Designing a minibinder against a DUF6978 family protein

The binder covers a stretch of strands and neighboring loops on a DUF6978 family protein from Dialister invisus, a surface where basic and acidic side chains mix with aromatic ones. Structures and outcomes here are all computed rather than measured, so every effect on binding is a prediction.

The target, possibly one domain of the protein: MRRQFQEPTDKEASNLIAEQKRLITTTPKLSKAGGTCKLDAIGVFTNSPFYIDIHQGSYSLEKITLQERVRQTFPLLRLDLDPGRPHSNPDGQKIEGNRLHIYKMNYGHTWAYPLDHEKVREINSNVNLAQILNISDAYQQLELFLQFCKFTELNLIRPQKTDITQSLF

The starting binder, 78 residues long: MPERFLAVVEVESYEEAARIVREFSRSADFPARVEIAPSEDGDELTLNLFALDPDPEDHDEGKIWERLLEVAERVLSQ

A model of the two together, with the target as the first chain:
């Protein structure tokens, strides 16, 4: 039984967010519309399992969700790039569409912050996550998000177009 | 229809997925969709939860996520 539905404490979540990670899955299949993808990862020091979820919008590939998750279902960090869609924080504050959700015990991922917010910078001051807005390629967006999540040894392999002429022999 | 990806729950079988979806649909009082998707390597299944939201105002995604977690925990802890 490998199920973990016990909610992380804020201290546990902070430690998990701070841990360096390494990808196990290096070949994401990012679709052009409506697709989802999951990457498996591991914490470098604790060997804790981490998961990266990627969803691209059905009507706009610029609409993307990138999420770091633990323990079956608990998102630690969730990046929503959806400029036409505001979010309401639990205190009623409205956050514009491009935002980072940060885990908080008893609130899940309902607290969100603009990408240039101090709370976002405190997660990783070495990576300016707001630069993702200047990137149009989903694989490059994923790489920046992974750097922000403190992944090391990134070796993402993009799919290549298959040459049908080569397969005739 | 516009959809917003909210949450993922890992499951070990289509039977588990179907039970969670059935229980979630019975208890859901908000517009949501659950997708059952195999992992890239085919070793696991995920339930992907989407908010069905044509309104520019945010739905209570925290409520949706908490309901899915509650159902999944109940179904999968048996």
């Amino acid at each position: 039984m490998r199920r973990q539905f016990q909610e992380p404490t804020d201290k546990e979540a902070s430690n998990l967010i701070a841990e360096q990670k390494r990808l196990i899955t290096t070949t994401p299949k990012l679709s052009k519309a409506g697709g989802t993808c999951k990457l498996d990862a591991i914490g470098v020091f604790t060997n804790s399992p981490f998961y990266i979820d990627i969803h691209q919008g059905s009507y706009s590939l610029e609409k993307i969700t990138l999420q770091e998750r633990v323990r079956q279902t608990f998102p630690l960090l969730r990046l929503d790039l959806d400029p036409g869609r505001p979010h309401s924080n639990p205190d009623g504050q409205k956050i514009e569409g491009n935002r980072l959700h940060i885990y908080k015990m008893n609130y899940g991922h309902t607290w969100a912050y603009p990408l240039d917010h101090e709370k976002v910078r405190e997660i990783n001051s070495n990576v300016n996550l707001a630069q993702i807005l200047n990137i149009s390629d989903a694989y490059q967006q994923l790489e920046l998000f992974l750097q922000f999540c403190k992944f090391t040894e990134l070796n993402l392999i993009r799919p290549q177009k298959t040459d049908i002429t080569q397969s005739l022999f | 229809m516009p959809e917003r990806f909210l949450a993922v729950v890992e499951v070990e079988s289509y039977e588990e997925a179907a039970r969670i979806v059935r229980e979630f649909s019975r208890s859901a009082d908000f517009p949501a969709r659950v997708e059952i998707a195999p992992s890239e390597d085919g070793d696991e299944l995920t339930l992907n939860l989407f908010a069905l939201d044509p309104d520019p105002e945010d739905h209570d995604e925290g409520k949706i996520w908490e309901r899915l977690l509650e159902v999944a925990e109940r179904v999968l802890s048996q």

Each design is built on the current lead, initially the starting binder, and compared with it. Replacements always refer to the binder.

Binder Val9, in the first strand, rests on target Phe5, while Glu35 in the second grazes target Thr36. After V9G and E35D, does predicted binding go down? Yes, it is expected to drop, and no reliable pose emerges. Glycine may remove a nonpolar contact and loosen the strand, though Asp35 could contribute.

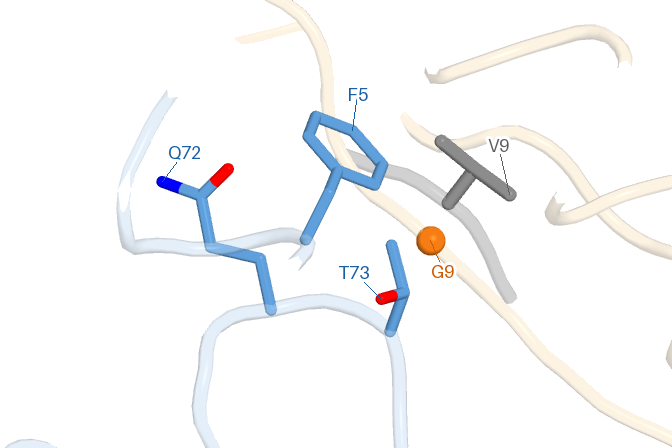
V9G beside target Phe5, Gln72 and Thr73, with the old side chain gray, the new one orange and target residues blue. Each close-up shows one of several predicted models, with close polar atoms joined by dashes; only those that persist from model to model count as bonds in the text.

Binder loop residue Glu12 forms salt bridges with target Arg2 and Arg3. Could E12Y weaken the modeled interaction? Yes, the model expects it to, and cannot place the binder with confidence. Tyrosine lacks the negative charge that probably suits these arginines.

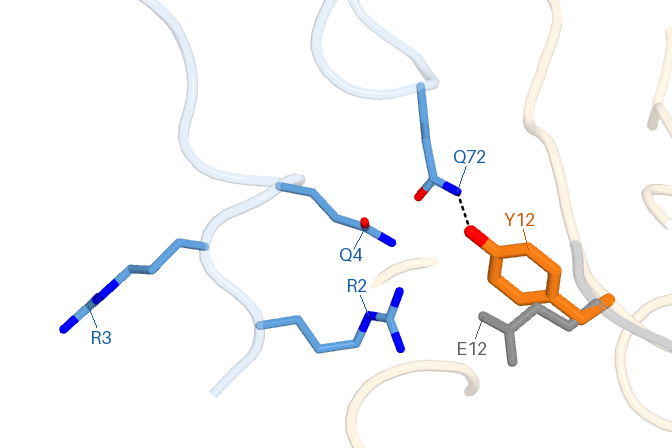
E12Y near target Arg2, Arg3, Gln4 and Gln72.

Leu76, on the binder's second helix, lies against target Arg3 and Phe5. Would L76I be expected to raise or lower binding? Raise it, most likely, and this design becomes the current lead. Isoleucine touches the same residues, while binder Arg4 gains a hydrogen bond to the backbone of target Pro86. The branching may fit better, but the contacts offer no clear explanation.

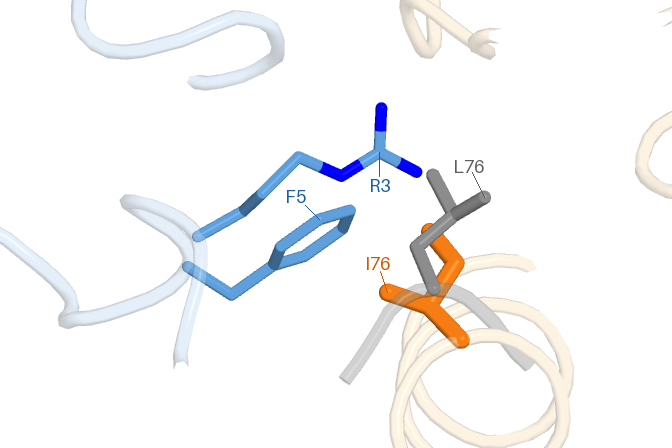
L76I with target Arg3 and Phe5.

Binder loop residue Glu57 pairs with target Lys94; on the second helix, Gly62 brushes target Thr110 and Leu69 sits on target Phe5 and Phe74. How do E57D, G62L and L69D change binding? They erode it sharply in the prediction, leaving the pose uncertain. Pressing a charge against aromatic rings at position 69 is a plausible cause, though it is not tested alone.

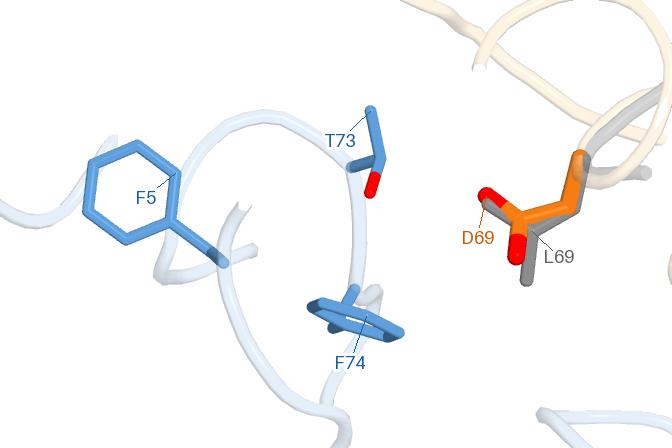
L69D among target Phe5, Thr73 and Phe74.

Glu10, in the binder's first strand, makes salt bridges with target Lys38 and Arg69, and helical Glu66 hardly reaches target Asn106. Is computed binding lower after E10D and E66R? No, it is predicted to go up, and both replacements carry forward. Asp10 keeps those bridges, Arg66 forms one with target Glu7, and binder Trp65 gains hydrogen bonds to target Thr73. The added charge pair may help, but either replacement could be responsible.

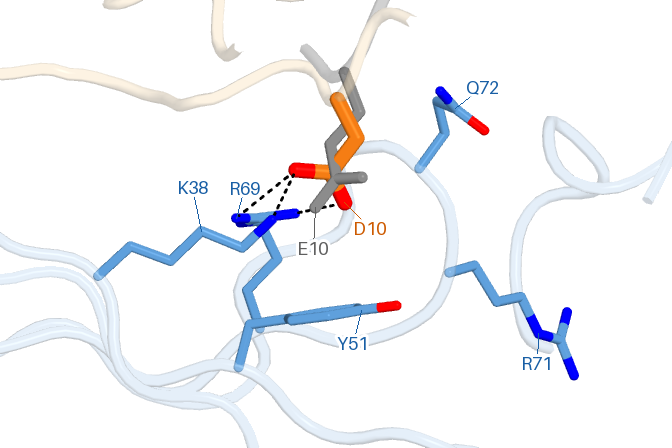
E10D with target Lys38, Tyr51, Arg69 and Gln72.

Binder Arg66 now pairs with target Glu7, and Ile76 leans on target Phe5. Could R66E and I76E weaken the predicted interaction? Yes, probably by a wide margin, and the model finds no dependable pose. Earlier designs accommodate Glu66, so suspicion falls more on putting a charge at the nonpolar contact of position 76.

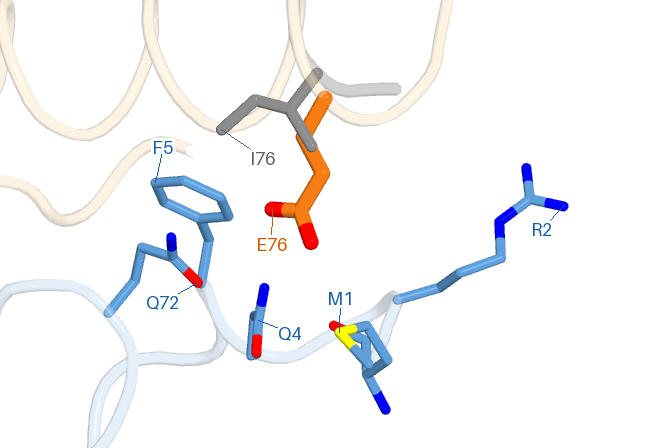
I76E laid onto the earlier design's pose, near target Arg2, Gln4 and Phe5.

Val8, in the binder's first strand, nestles against target Asp53 and Arg69, with a backbone hydrogen bond to target Thr73; loop residue His59 skims target Ser88. Relative to the current lead, would V8Y and H59Q be expected to raise or lower binding? Lower it greatly, the prediction says, with no trustworthy placement. Tyrosine may be too large for valine's space, although Gln59 cannot be excluded.

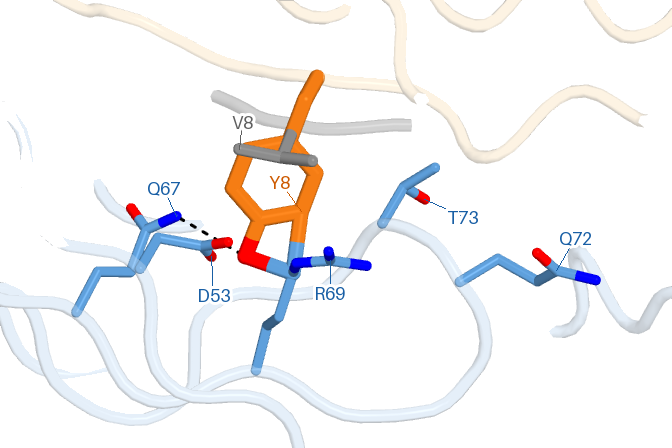
V8Y among target Asp53, Gln67, Arg69 and Thr73.

The binder's own Phe5, also in the first strand, contacts target Thr36, Asp53, His55 and Thr65, close to where Val8 sits. What do F5R and V8G do to binding? Computed binding falls steeply, and the pose becomes doubtful. Exchanging the ring for a charge while removing valine's side chain probably undoes much of this strand's packing.

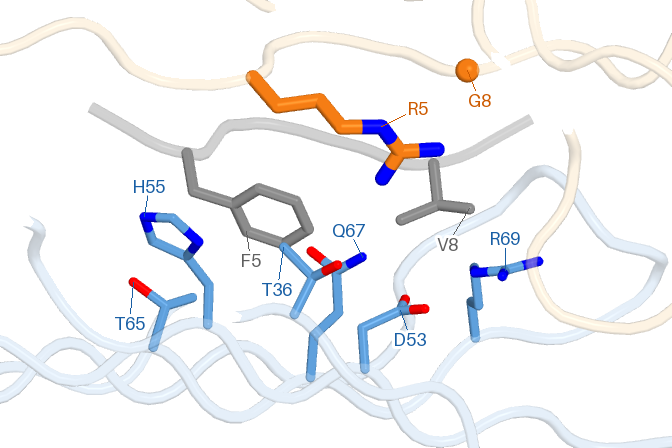
F5R and V8G with target Thr36, Asp53, His55, Thr65 and Arg69.

The current lead still has binder Phe5 on that patch and Arg66 paired with target Glu7. After F5E and R66A, does modeled binding go down? Yes, a large drop is predicted, without a convincing pose. Glutamate could be repelled by target Asp53, and alanine cannot form a salt bridge. Both charges tried at position 5 fare poorly, suggesting that the ring matters, though neither is tested alone.

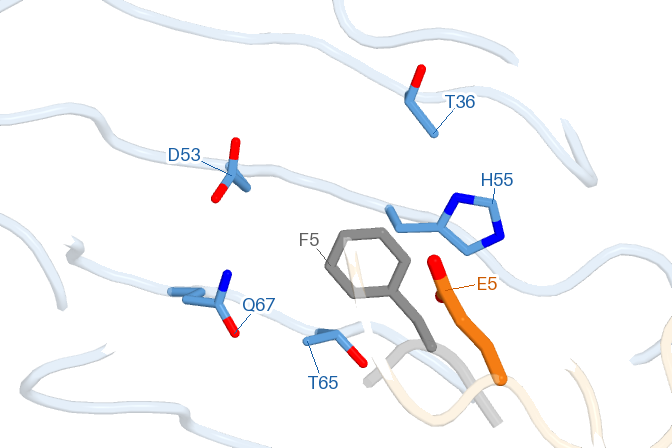
F5E with target Thr36, Asp53, His55 and Thr65.

Ser25, on the binder's first helix, has no lasting target contact; Gly62 brushes target Thr110, and Leu69 covers target Phe5, Thr73 and Phe74. Could S25A, G62E and L69V weaken the computed interaction? Unlikely; they are expected to strengthen it, and all three enter the current lead. Ala25 makes no steady contact either, Glu62 settles against Thr110, and Val69 only grazes target Phe5 and Thr73. Alanine and glutamate may stabilize the helices, but the credit cannot be divided. A large side chain at position 69 seems dispensable.

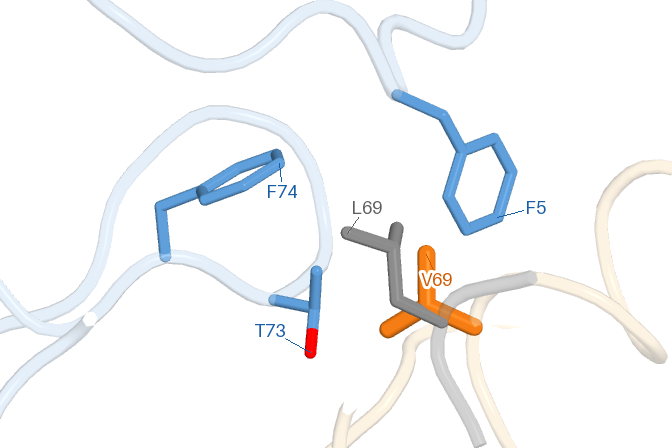
L69V with target Phe5, Thr73 and Phe74.

Glu16, on the binder's first helix, pairs with target Arg3, and Glu73 on the second lies against target Phe5. Would E16W and E73F be expected to raise or lower binding? The prediction is a substantial fall. Phe73 keeps the contact with target Phe5, but Trp16 finds no steady partner, and binder Glu12 also loses Arg3. Leaving that arginine without these acidic partners may explain the decline.

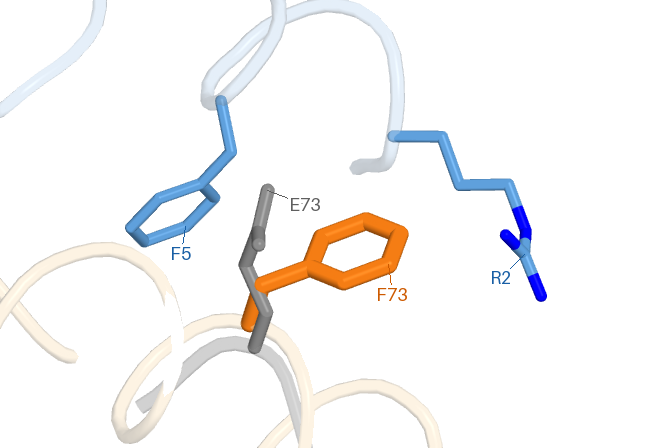
E73F near target Arg2 and Phe5.

Phe50, in the binder's third strand, rests on target His55, and Ile76 on target Arg3 and Phe5. How do F50W and I76L change binding? They weaken it greatly in the model. Both new residues keep those partners, but binder Phe5 loses target Thr65 and Val8 loses target Asp53. The larger tryptophan may displace the first strand, and leucine undoes an earlier predicted gain, so both may contribute.

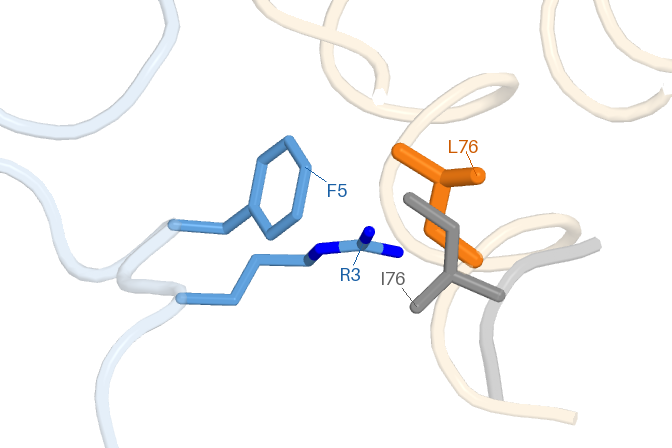
I76L with target Arg3 and Phe5.

Binder Met1 just reaches target Tyr59. Loop residue Asp58 forms salt bridges with target Arg85 and Arg99 and a hydrogen bond with target His87, while helical Glu61 also pairs with Arg85. Is computed binding lower after M1F, D58N and E61G? Yes, it is predicted to go down. None of the new residues holds a steady target contact. Removing acids from this basic patch is the likeliest reason.

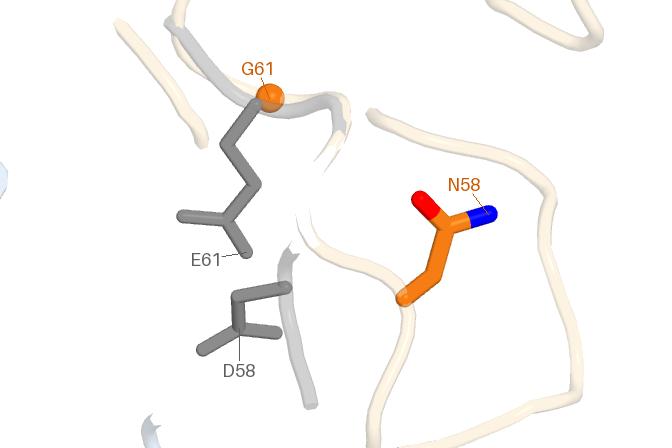
D58N and E61G, with the old binder laid onto the new pose and no target residue near enough to draw.

Thr46, in the binder's third strand, sits against target Lys38, while Ile76 meets target Arg3 and Phe5. Could T46D and I76K weaken the modeled interaction? Yes, a severe loss is predicted, and no credible pose results. Lysine may be repelled by Arg3 and pack poorly on the ring. Aspartate might attract Lys38, but it is also a poor strand former, so the cause remains open.

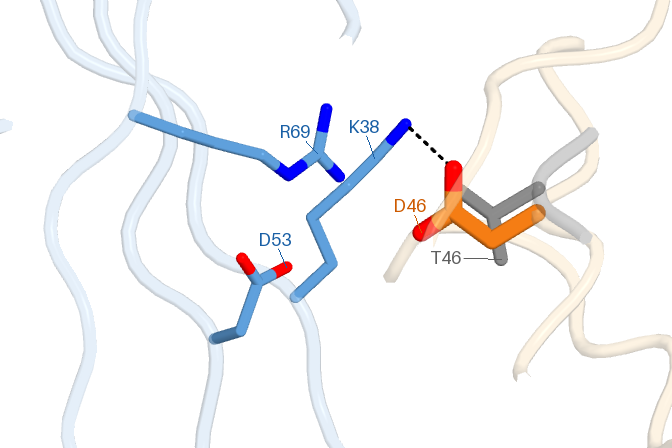
T46D near target Lys38, Asp53 and Arg69.

Trp65, on the binder's second helix, hydrogen bonds to target Thr73 and spreads over target Thr73, Phe74, Pro75 and Gly108. Would W65G be predicted to raise or lower binding? Lower it by a large amount, most likely. Gly65 has no stable contact, and binder Leu6, Val8 and Val9 lose contacts too. This single replacement suggests that the indole anchors the interface, though glycine may also loosen the helix.

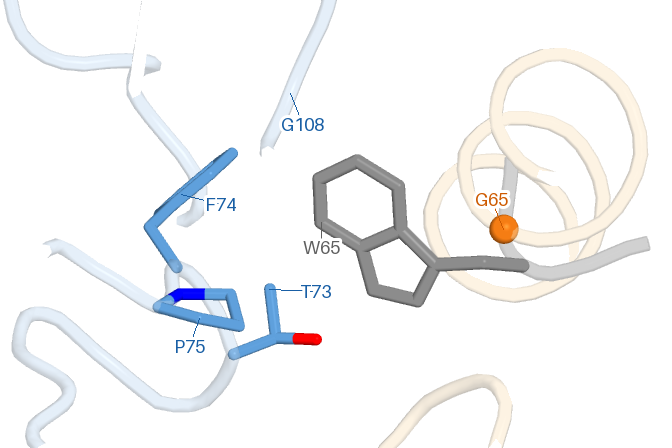
W65G with target Thr73, Phe74, Pro75 and Gly108.

The best design overall carries E10D, S25A, G62E, E66R, L69V and L76I. It is predicted to bind far better than the starting binder, and its interface is modeled with confidence.

Its sequence: MPERFLAVVDVESYEEAARIVREFARSADFPARVEIAPSEDGDELTLNLFALDPDPEDHDEEKIWRRLVEVAERVISQ

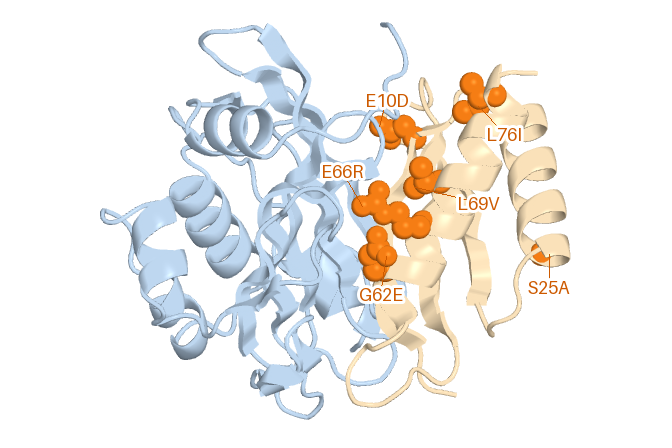
The whole final complex, with the target pale blue, the binder pale orange and side chains that differ from the start as orange spheres.

The predictions favor a binder whose first strand makes backbone hydrogen bonds to target Gln72, Thr73 and Arg78, with phenylalanine at position 5 and valines at 8 and 9. On the second helix, they favor tryptophan at 65 over target Phe74 and Pro75, and isoleucine at 76 against target Arg3 and Phe5.

Around this core, the preferred design matches charges: binder acids at 10 for target Lys38 and Arg69, at 12 and 16 for target Arg3, and at 58 and 61 for target Arg85, plus arginine at 66 for target Glu7. The evidence is firmest for binder positions 12, 65 and 76, where replacements are tested alone. The predictions argue against charges at 5, 69 or 76, glycine at 8, 9 or 65, bulkier side chains at 8 or 50, and removing the acids that face the target's arginines.